Scientist: Which surface does this nanobody cover on the Rickettsia helix-turn-helix transcriptional regulator?

Colleague: A mostly helical patch of leucines, valine and isoleucine, edged by loops and charged residues. All structures and binding outcomes here are computed, not measured.

Scientist: The target, possibly a single domain, is: MNESREHVEKLASKRLKQRRIALGLSQKDLGKVTEISTQQIQKYEEGLSKIPVSRLYVFAKILNTPLKYFIDSSEKTEKEIEIEYLFKEPKNKAKAVAEEDEKYKGRDDS

The starting binder is: DVQLQASGGGSVQAGGSLRLSCVASQNTASFISIGWYRQVPGSQRERVALILGGFIFLAGSVEGRFTISRDNAKNSIYLQMNNLKPEDSAVYYCRAADFIEYWGQGTQVTVSS

Backbone model:
């Protein structure tokens, strides 16, 4: 379905941006190490241009991130997706889940 | 529960050098992103230097003067600052991140002309 493909493409754009920011990189930095213009990186992250699979693979490698993190379309929250794919050790996952729950609760109360 | 302890700040005349250190409570090799940021009161915290995997990124204003490094055996991150200028005066914070980011408490650097 074109709608499912468009949804996955939007997830990839959003998650590329989220992971880049979390790791402290500017769009210019990412462009430099991938040899992609800053403008094209911006278009990818804004969903204005489709990310080719070959480039998504390069992003995954550069950002030390499982490729599936970018395209997992399950109904999990973005934080749950990050916990599933980005933590390497079980005790760190349990701690991250607890911190996620506490942060969410606090924001709802305010 | 990762703790970062930053140190090495102080006062120095322009042209001088300082070496900042940041000691982590766990092995720094477990973090893909390690860096130094600085903040002047009233401004946003800005990135000074970053190690991401095998890549190093320096702010343009410090390129050629600052060097970032890490020593995984000592769980430590360093910022060697040479040829310091008054505009380098700020509180410097170390940062370590992969999924969760952790910050040190900061260390003051003051460069007098």
């Amino acid at each position: 379905m074109n709608e499912s493909r468009e949804h996955v493409e939007k997830l990839a754009s959003k998650r590329l941006k989220q992971r880049r920011i979390a790791l402290g990189l500017s769009q210019k930095d990412l462009g430099k190490v991938t040899e992609i213009s800053t403008q094209q990186i911006q278009k990818y992250e804004e969903g204005l241009s489709k990310i080719p699979v070959s480039r998504l693979y390069v992003f995954a490698k550069i950002l030390n991130t499982p490729l599936k993190y970018f395209i997992d379309s399950s109904e999990k929250t973005e934080k749950e997706i990050e916990i599933e794919y980005l933590f390497k050790e079980p005790k760190n996952k349990a701690k991250a889940v607890a911190e996620e729950d506490e942060k969410y609760k606090g924001r709802d109360d305010s | 529960d990762v703790q970062l302890q930053a140190s090495g700040g102080g006062s120095v005349q322009a042209g001088g050098s300082l070496r900042l250190s940041c000691v982590a409570s766990q092995n720094t090799a477990s973090f893909i992103s390690i860096g130094w940021y600085r903040q002047v009161p009233g401004s946003q915290r800005e990135r000074v230097a970053l190690i991401l995997g095998g890549f190093i990124f320096l702010a343009g204003s410090v390129e050629g003067r600052f060097t970032i490094s890490r020593d995984n055996a000592k769980n430590s991150i360093y910022l060697q600052m040479n040829n310091l200028k008054p505009e380098d005066s700020a509180v410097y914070y170390c940062r370590a991140a992969d999924f969760i980011e952790y910050w040190g408490q900061g260390t003051q650097v003051t460069v007098s002309s």

Colleague: Numbering is sequential, not an antibody scheme. Substituted residues are the binder's, and their partners are the target's. Each mutant is compared with the baseline, the best design so far.

Scientist: Binder L50, F55 and F57 cover target G24, L25, D29, V33 and I62, while D98 pairs with R19. Up, down or flat after L50F+F55I+F57L+D98G?

Colleague: Far down in prediction, with no reliable pose. Losing aromatic rings and a salt bridge together may be too much.

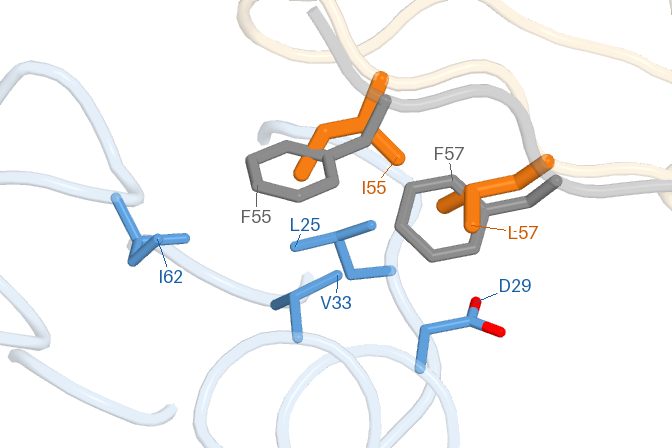
F57L and F55I overlaid on the baseline pose near target L25, D29, V33 and I62, with old side chains gray, new ones orange and target residues blue. Each close-up shows one of several predicted models, with close polar atoms joined by dashes; only those that persist from model to model count as bonds in the text.

Scientist: F99 rests against K79, E82, I83, L86 and F87, and I100 against F87. Could F99N+I100N tighten the hold?

Colleague: No, the predicted hold loosens. N99 hydrogen-bonds to R19 and the L86 backbone, but packing shrinks and binder D98 loses its salt bridge, probably outweighing that gain.

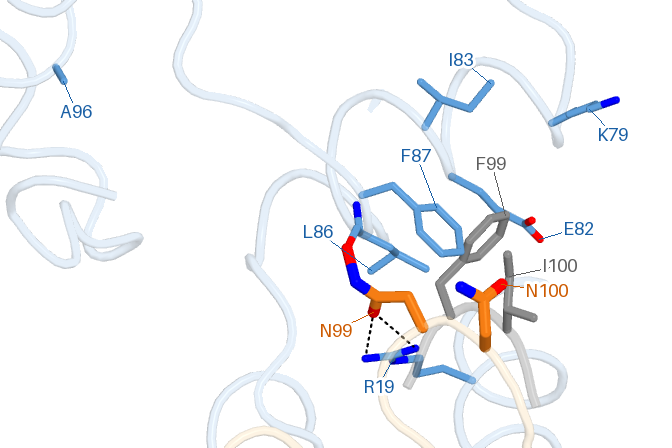
F99N and I100N near target R19, L86 and F87.

Scientist: L52 touches L23 and L25, and R95 bonds to the A22 backbone. Is L52D+F57Y+R95Q+F99L enhancing, neutral or detrimental?

Colleague: Severely detrimental in the model, which cannot place the binder confidently. Burying aspartate against leucines is one plausible cause.

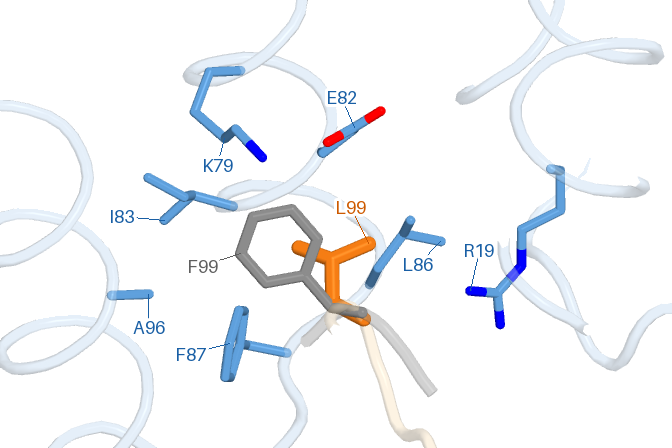
F99L overlaid on the baseline pose near target I83, L86 and F87.

Scientist: S33 touches L23 and bonds to its backbone, alongside binder L52. Would S33E+L52V strengthen the grip?

Colleague: No, the predicted grip weakens greatly, leaving no dependable pose. Glutamate may not fit serine's space, and valine has less reach than leucine.

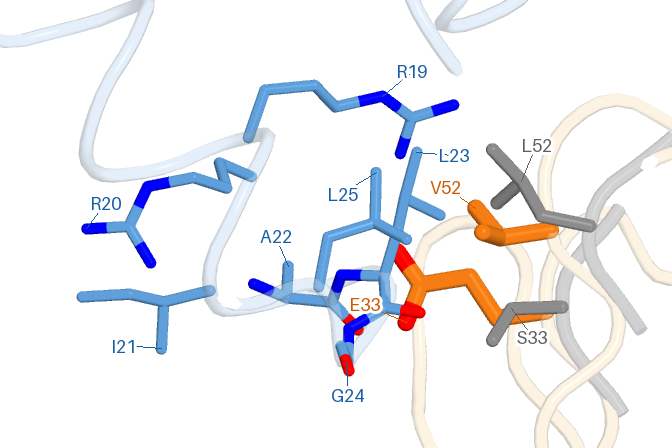
L52V and S33E overlaid on the baseline pose near target L23 and L25.

Scientist: A97 only grazes A22 and L23. Which way does binding move with S33V+F57Y+A97D+I100F?

Colleague: Steeply downward, the model predicts, without a settled pose. Valine lacks serine's hydroxyl, but any of these substitutions could be responsible.

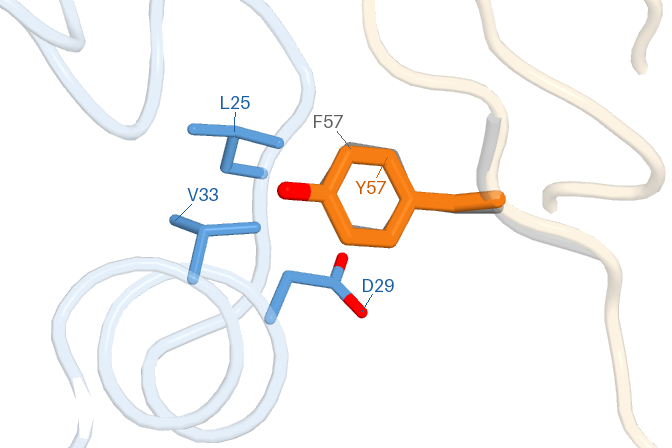
F57Y overlaid on the baseline pose near target L25, D29 and V33.

Scientist: F55 and F57 share target V33. Is binding better after S33F+F55N+F57W+I100L?

Colleague: It's predicted to be far worse, with no credible pose. Bigger rings at binder 33 and 57 may crowd the interface.

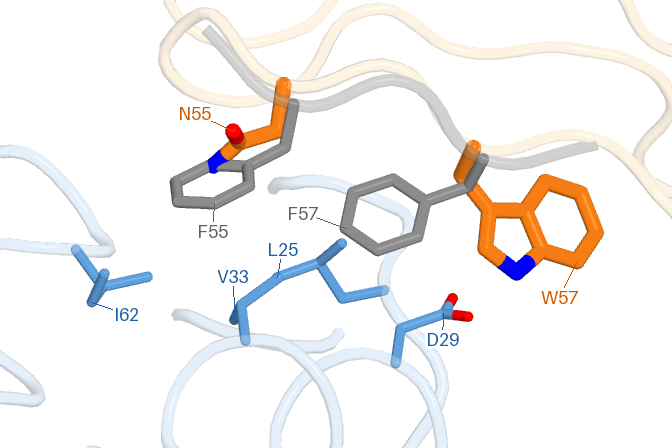
F57W and F55N overlaid on the baseline pose near target V33 and I62.

Scientist: F57 lies over L25, D29 and V33. Up, down or flat after F57Y+A97Y+F99N+I100V?

Colleague: Down, as modelled. Y97 and N99 bond to R19, but Y57 leaves V33, and binder S33 and F55 lose packing. Reduced nonpolar contact may explain it.

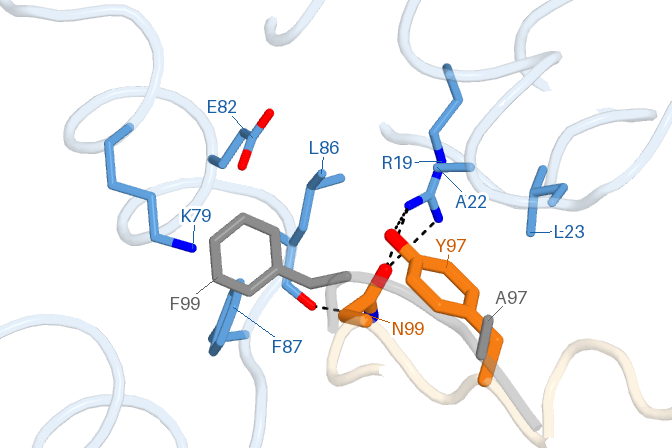
F99N and A97Y near target R19, A22, L23 and L86.

Scientist: L52 meets L23 and L25, while G53 has no steady partner. Could L52F+G53R tighten the hold?

Colleague: Yes, the predicted hold is tighter, making this the new baseline. F52 keeps those leucines and reaches V33, I62 and L63. R53 lies against I62 and bonds to its backbone, and binder D98 gains a bond to N64. The ring probably fills the hydrophobic patch better, though neither substitution appears alone.

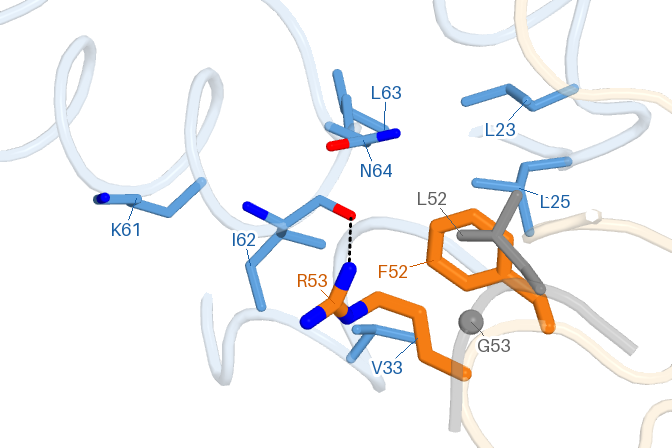
L52F and G53R near target L23, L25, V33, I62 and L63.

Scientist: S33, R95 and D98 bond to L23, A22 and R19, respectively. How would you classify S33L+F55I+R95D+D98E?

Colleague: Strongly detrimental in prediction, with no trustworthy pose. Swapping arginine for aspartate and serine for leucine probably disrupts bonds to the target's backbone.

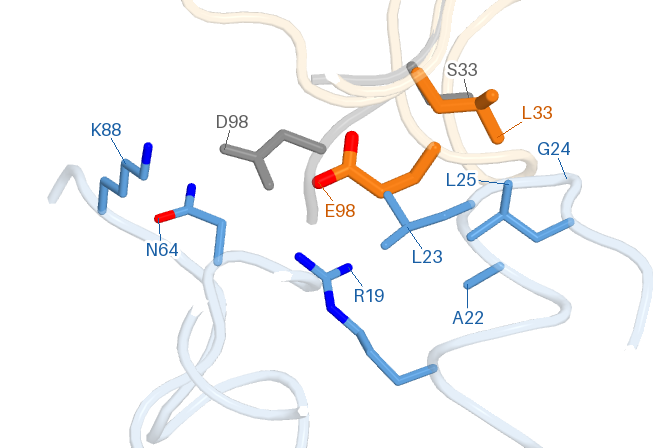
D98E and S33L overlaid on the baseline pose near target R19, L23 and N64.

Scientist: D98 engages R19 and N64, and F99 now touches L86, F87 and K88. Would D98A+F99N strengthen the grip?

Colleague: Predicted binding stays roughly level. A98 keeps only the backbone bond to R19, while N99 bonds to R19 and L86, perhaps compensating. The salt bridge looks dispensable here.

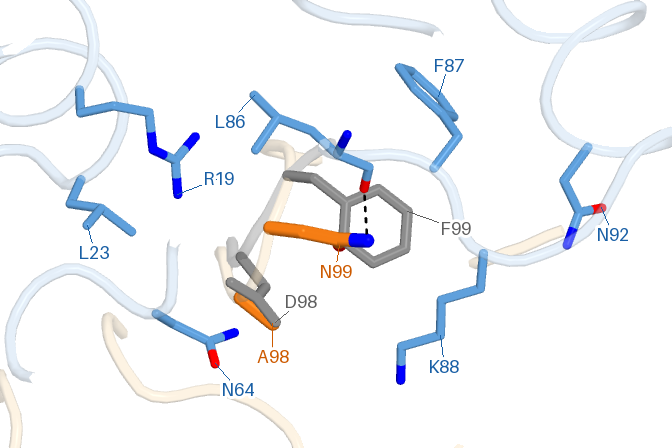
F99N and D98A near target R19, N64 and L86.

Scientist: F52 sits in the hydrophobic patch, and F57 on D29 and V33. Where does binding go with F52Y+F57T+R95Y+I100V?

Colleague: Far downward in the model, and the pose is uncertain. A buried hydroxyl at 52 could be costly, as could losing the ring at 57.

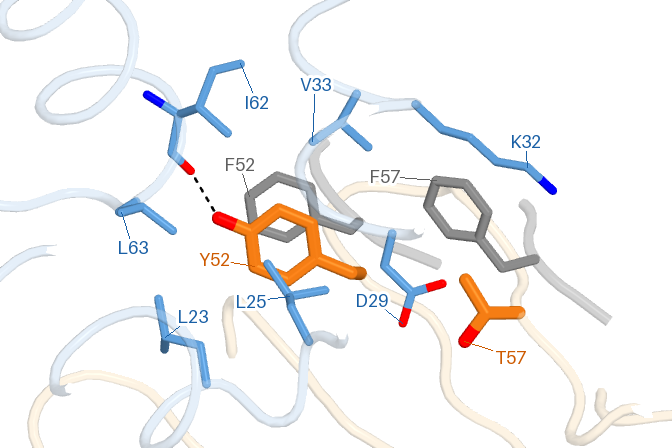
F52Y and F57T near target L23, L25, D29 and V33.

Scientist: R95 holds the A22 backbone, and F99 leans on L86, F87 and K88. Is binding better after R95H+F99I?

Colleague: No, it's predicted to be worse. H95 hardly reaches A22, I99 loses K88, and binder D98 loses its salt bridge and N64 bond. Histidine may be too short.

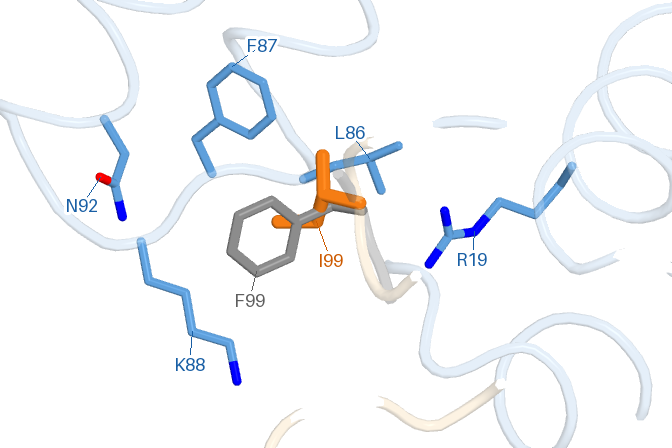
F99I near target L86, F87 and K88.

Scientist: I32 touches L23, and F55 touches V33. Up, down or flat after I32T+F55Y?

Colleague: Flat, in prediction. Both contacts survive and T32 adds a bond to N64, so these positions seem to tolerate a hydroxyl.

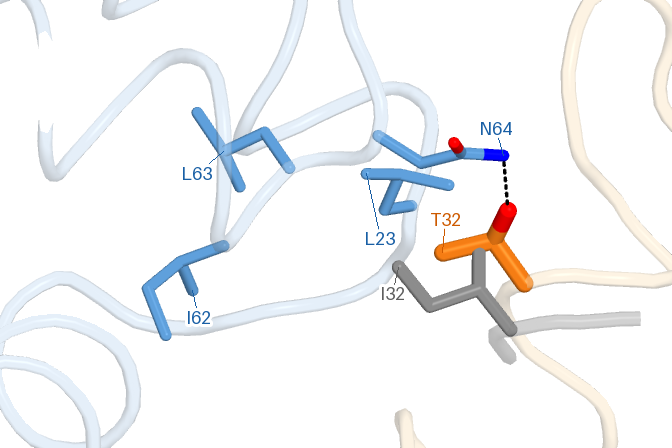
I32T near target L23 and N64.

Scientist: L50 now just brushes L23, G24 and L25, while F52 spans the patch. Could L50G+F52H tighten the hold?

Colleague: No, the modelled hold is much looser. G50 has no steady contact. H52 bonds to the I62 backbone but stops packing against V33, I62 and L63, suggesting that a polar ring suits this patch poorly.

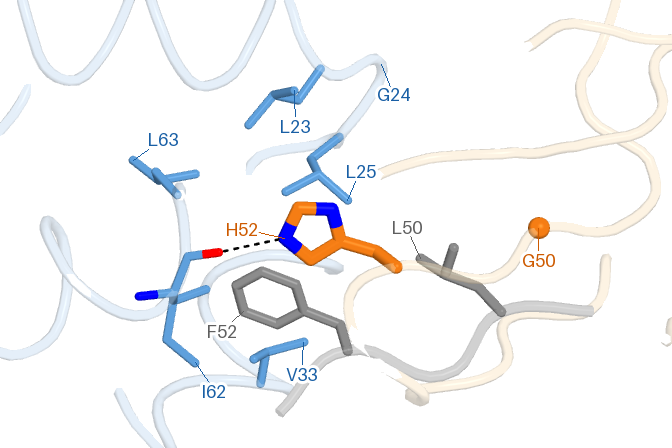
F52H and L50G near target L23, L25, V33 and I62.

Scientist: Unlike F52, L58 has no regular partner, and F99 and I100 share F87. How would you classify F52I+L58Y+F99S+I100N?

Colleague: Highly detrimental, by prediction. The pose shifts, I52 keeps only L23 and L25, and N100 makes little contact. Isoleucine probably underfills the patch.

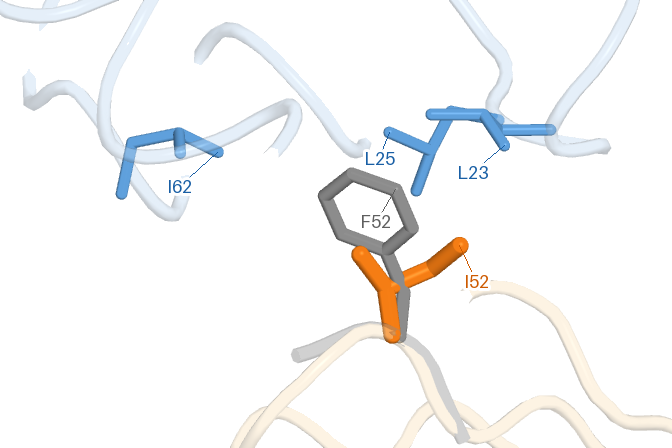
F52I near target L23, L25 and I62, with the old binder laid onto the new pose.

Scientist: R53 holds I62, and F57 covers D29 and V33. Would L50V+R53K+F55Y+F57L strengthen the grip?

Colleague: No, the predicted grip is far weaker. K53 bonds to K61, I62 and N64, but L57 trades V33 for K32. Extra hydrogen bonds may not replace that packing.

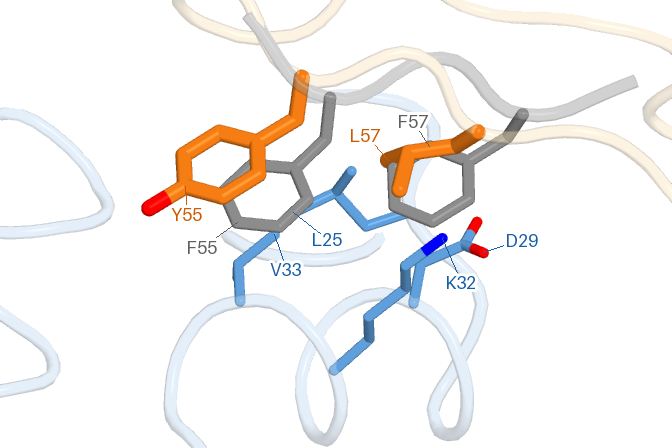
F57L and F55Y near target D29, K32 and V33.

Scientist: D98 binds R19 and N64, A97 skims A22 and L23, and Y102 lacks a steady partner. Which way with F55V+A97K+D98S+Y102N?

Colleague: Sharply downward, as computed. V55 keeps V33 and K97 meets A22, but S98 scarcely touches R19. Adding positive charge and removing negative charge near that arginine may hurt.

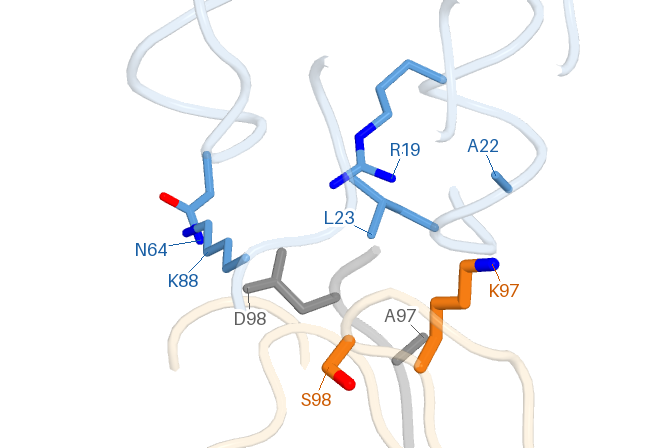
D98S and A97K near target R19, A22 and N64.

Scientist: I32 rests on L23, and F99 and I100 on F87. Is binding better after I32L+F55Y+F99S+I100G?

Colleague: It's about unchanged in prediction. L32 adds L63 and N64, S99 keeps L86 and F87, and G100 loses contact. Bulk at 99 and 100 appears optional here.

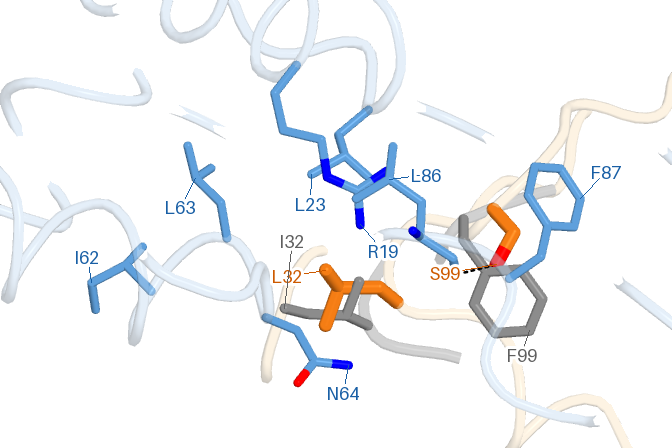
F99S and I32L near target L23, L63, L86 and F87.

Scientist: F55 touches V33, L58 nothing steadily, and F99 and I100 the stretch around F87. Up, down or flat after F55Y+L58Y+F99N+I100N?

Colleague: Up, the model predicts, so this becomes the baseline. Y55 keeps V33 and Y58 stays unengaged. N99 bonds to R19 and the L86 backbone, while N100 meets K88 and bonds to the E89 backbone. These bonds may offset binder D98 losing its salt bridge and N64 bond. The same asparagines hurt the starting design, so their value apparently depends on context.

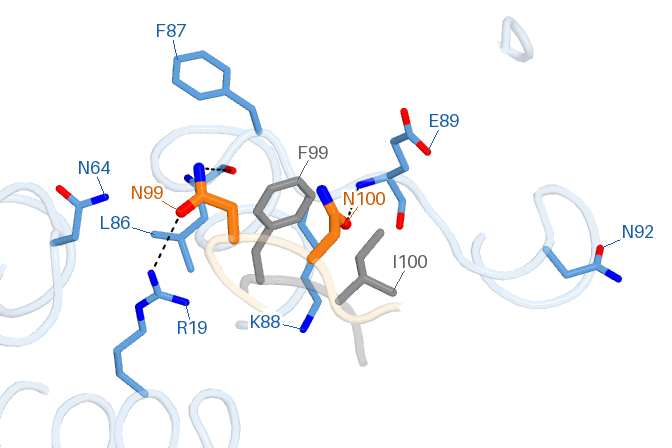
F99N and I100N near target R19, L86, K88 and E89.

Scientist: Which design is best overall?

Colleague: That one, carrying L52F+G53R+F55Y+L58Y+F99N+I100N, with a confident pose and far better predicted binding than the start: DVQLQASGGGSVQAGGSLRLSCVASQNTASFISIGWYRQVPGSQRERVALIFRGYIFYAGSVEGRFTISRDNAKNSIYLQMNNLKPEDSAVYYCRAADNNEYWGQGTQVTVSS

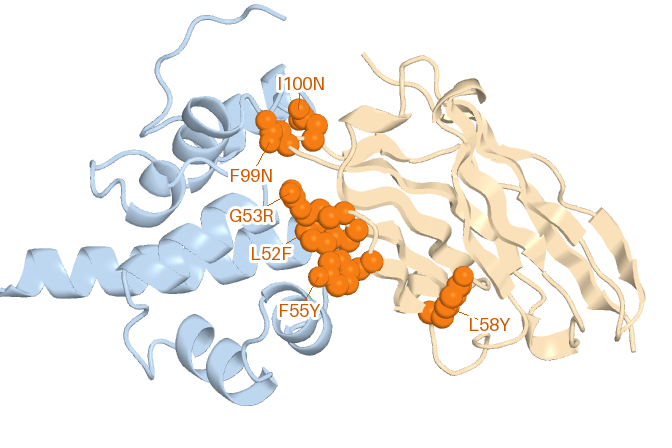
The final complex, with the target pale blue, the binder pale orange and changed side chains as orange spheres.

Scientist: So what does this target want?

Colleague: The predictions favor phenylalanine at binder 52, covering target L23, L25, V33 and I62, flanked by phenylalanine at 57 and either phenylalanine or tyrosine at 55. Around that core, they favor binder S33, R47, R53 and R95 bonding to the target's backbone, with R47 also pairing with target D29. Binder 32 and 98 to 100 are more permissive, and asparagines at 99 and 100 can suit the target's loop edge. They disfavor smaller or more polar residues at 52 and replacing binder S33, F57 or R95, although those substitutions always come with others, so individual blame remains an inference.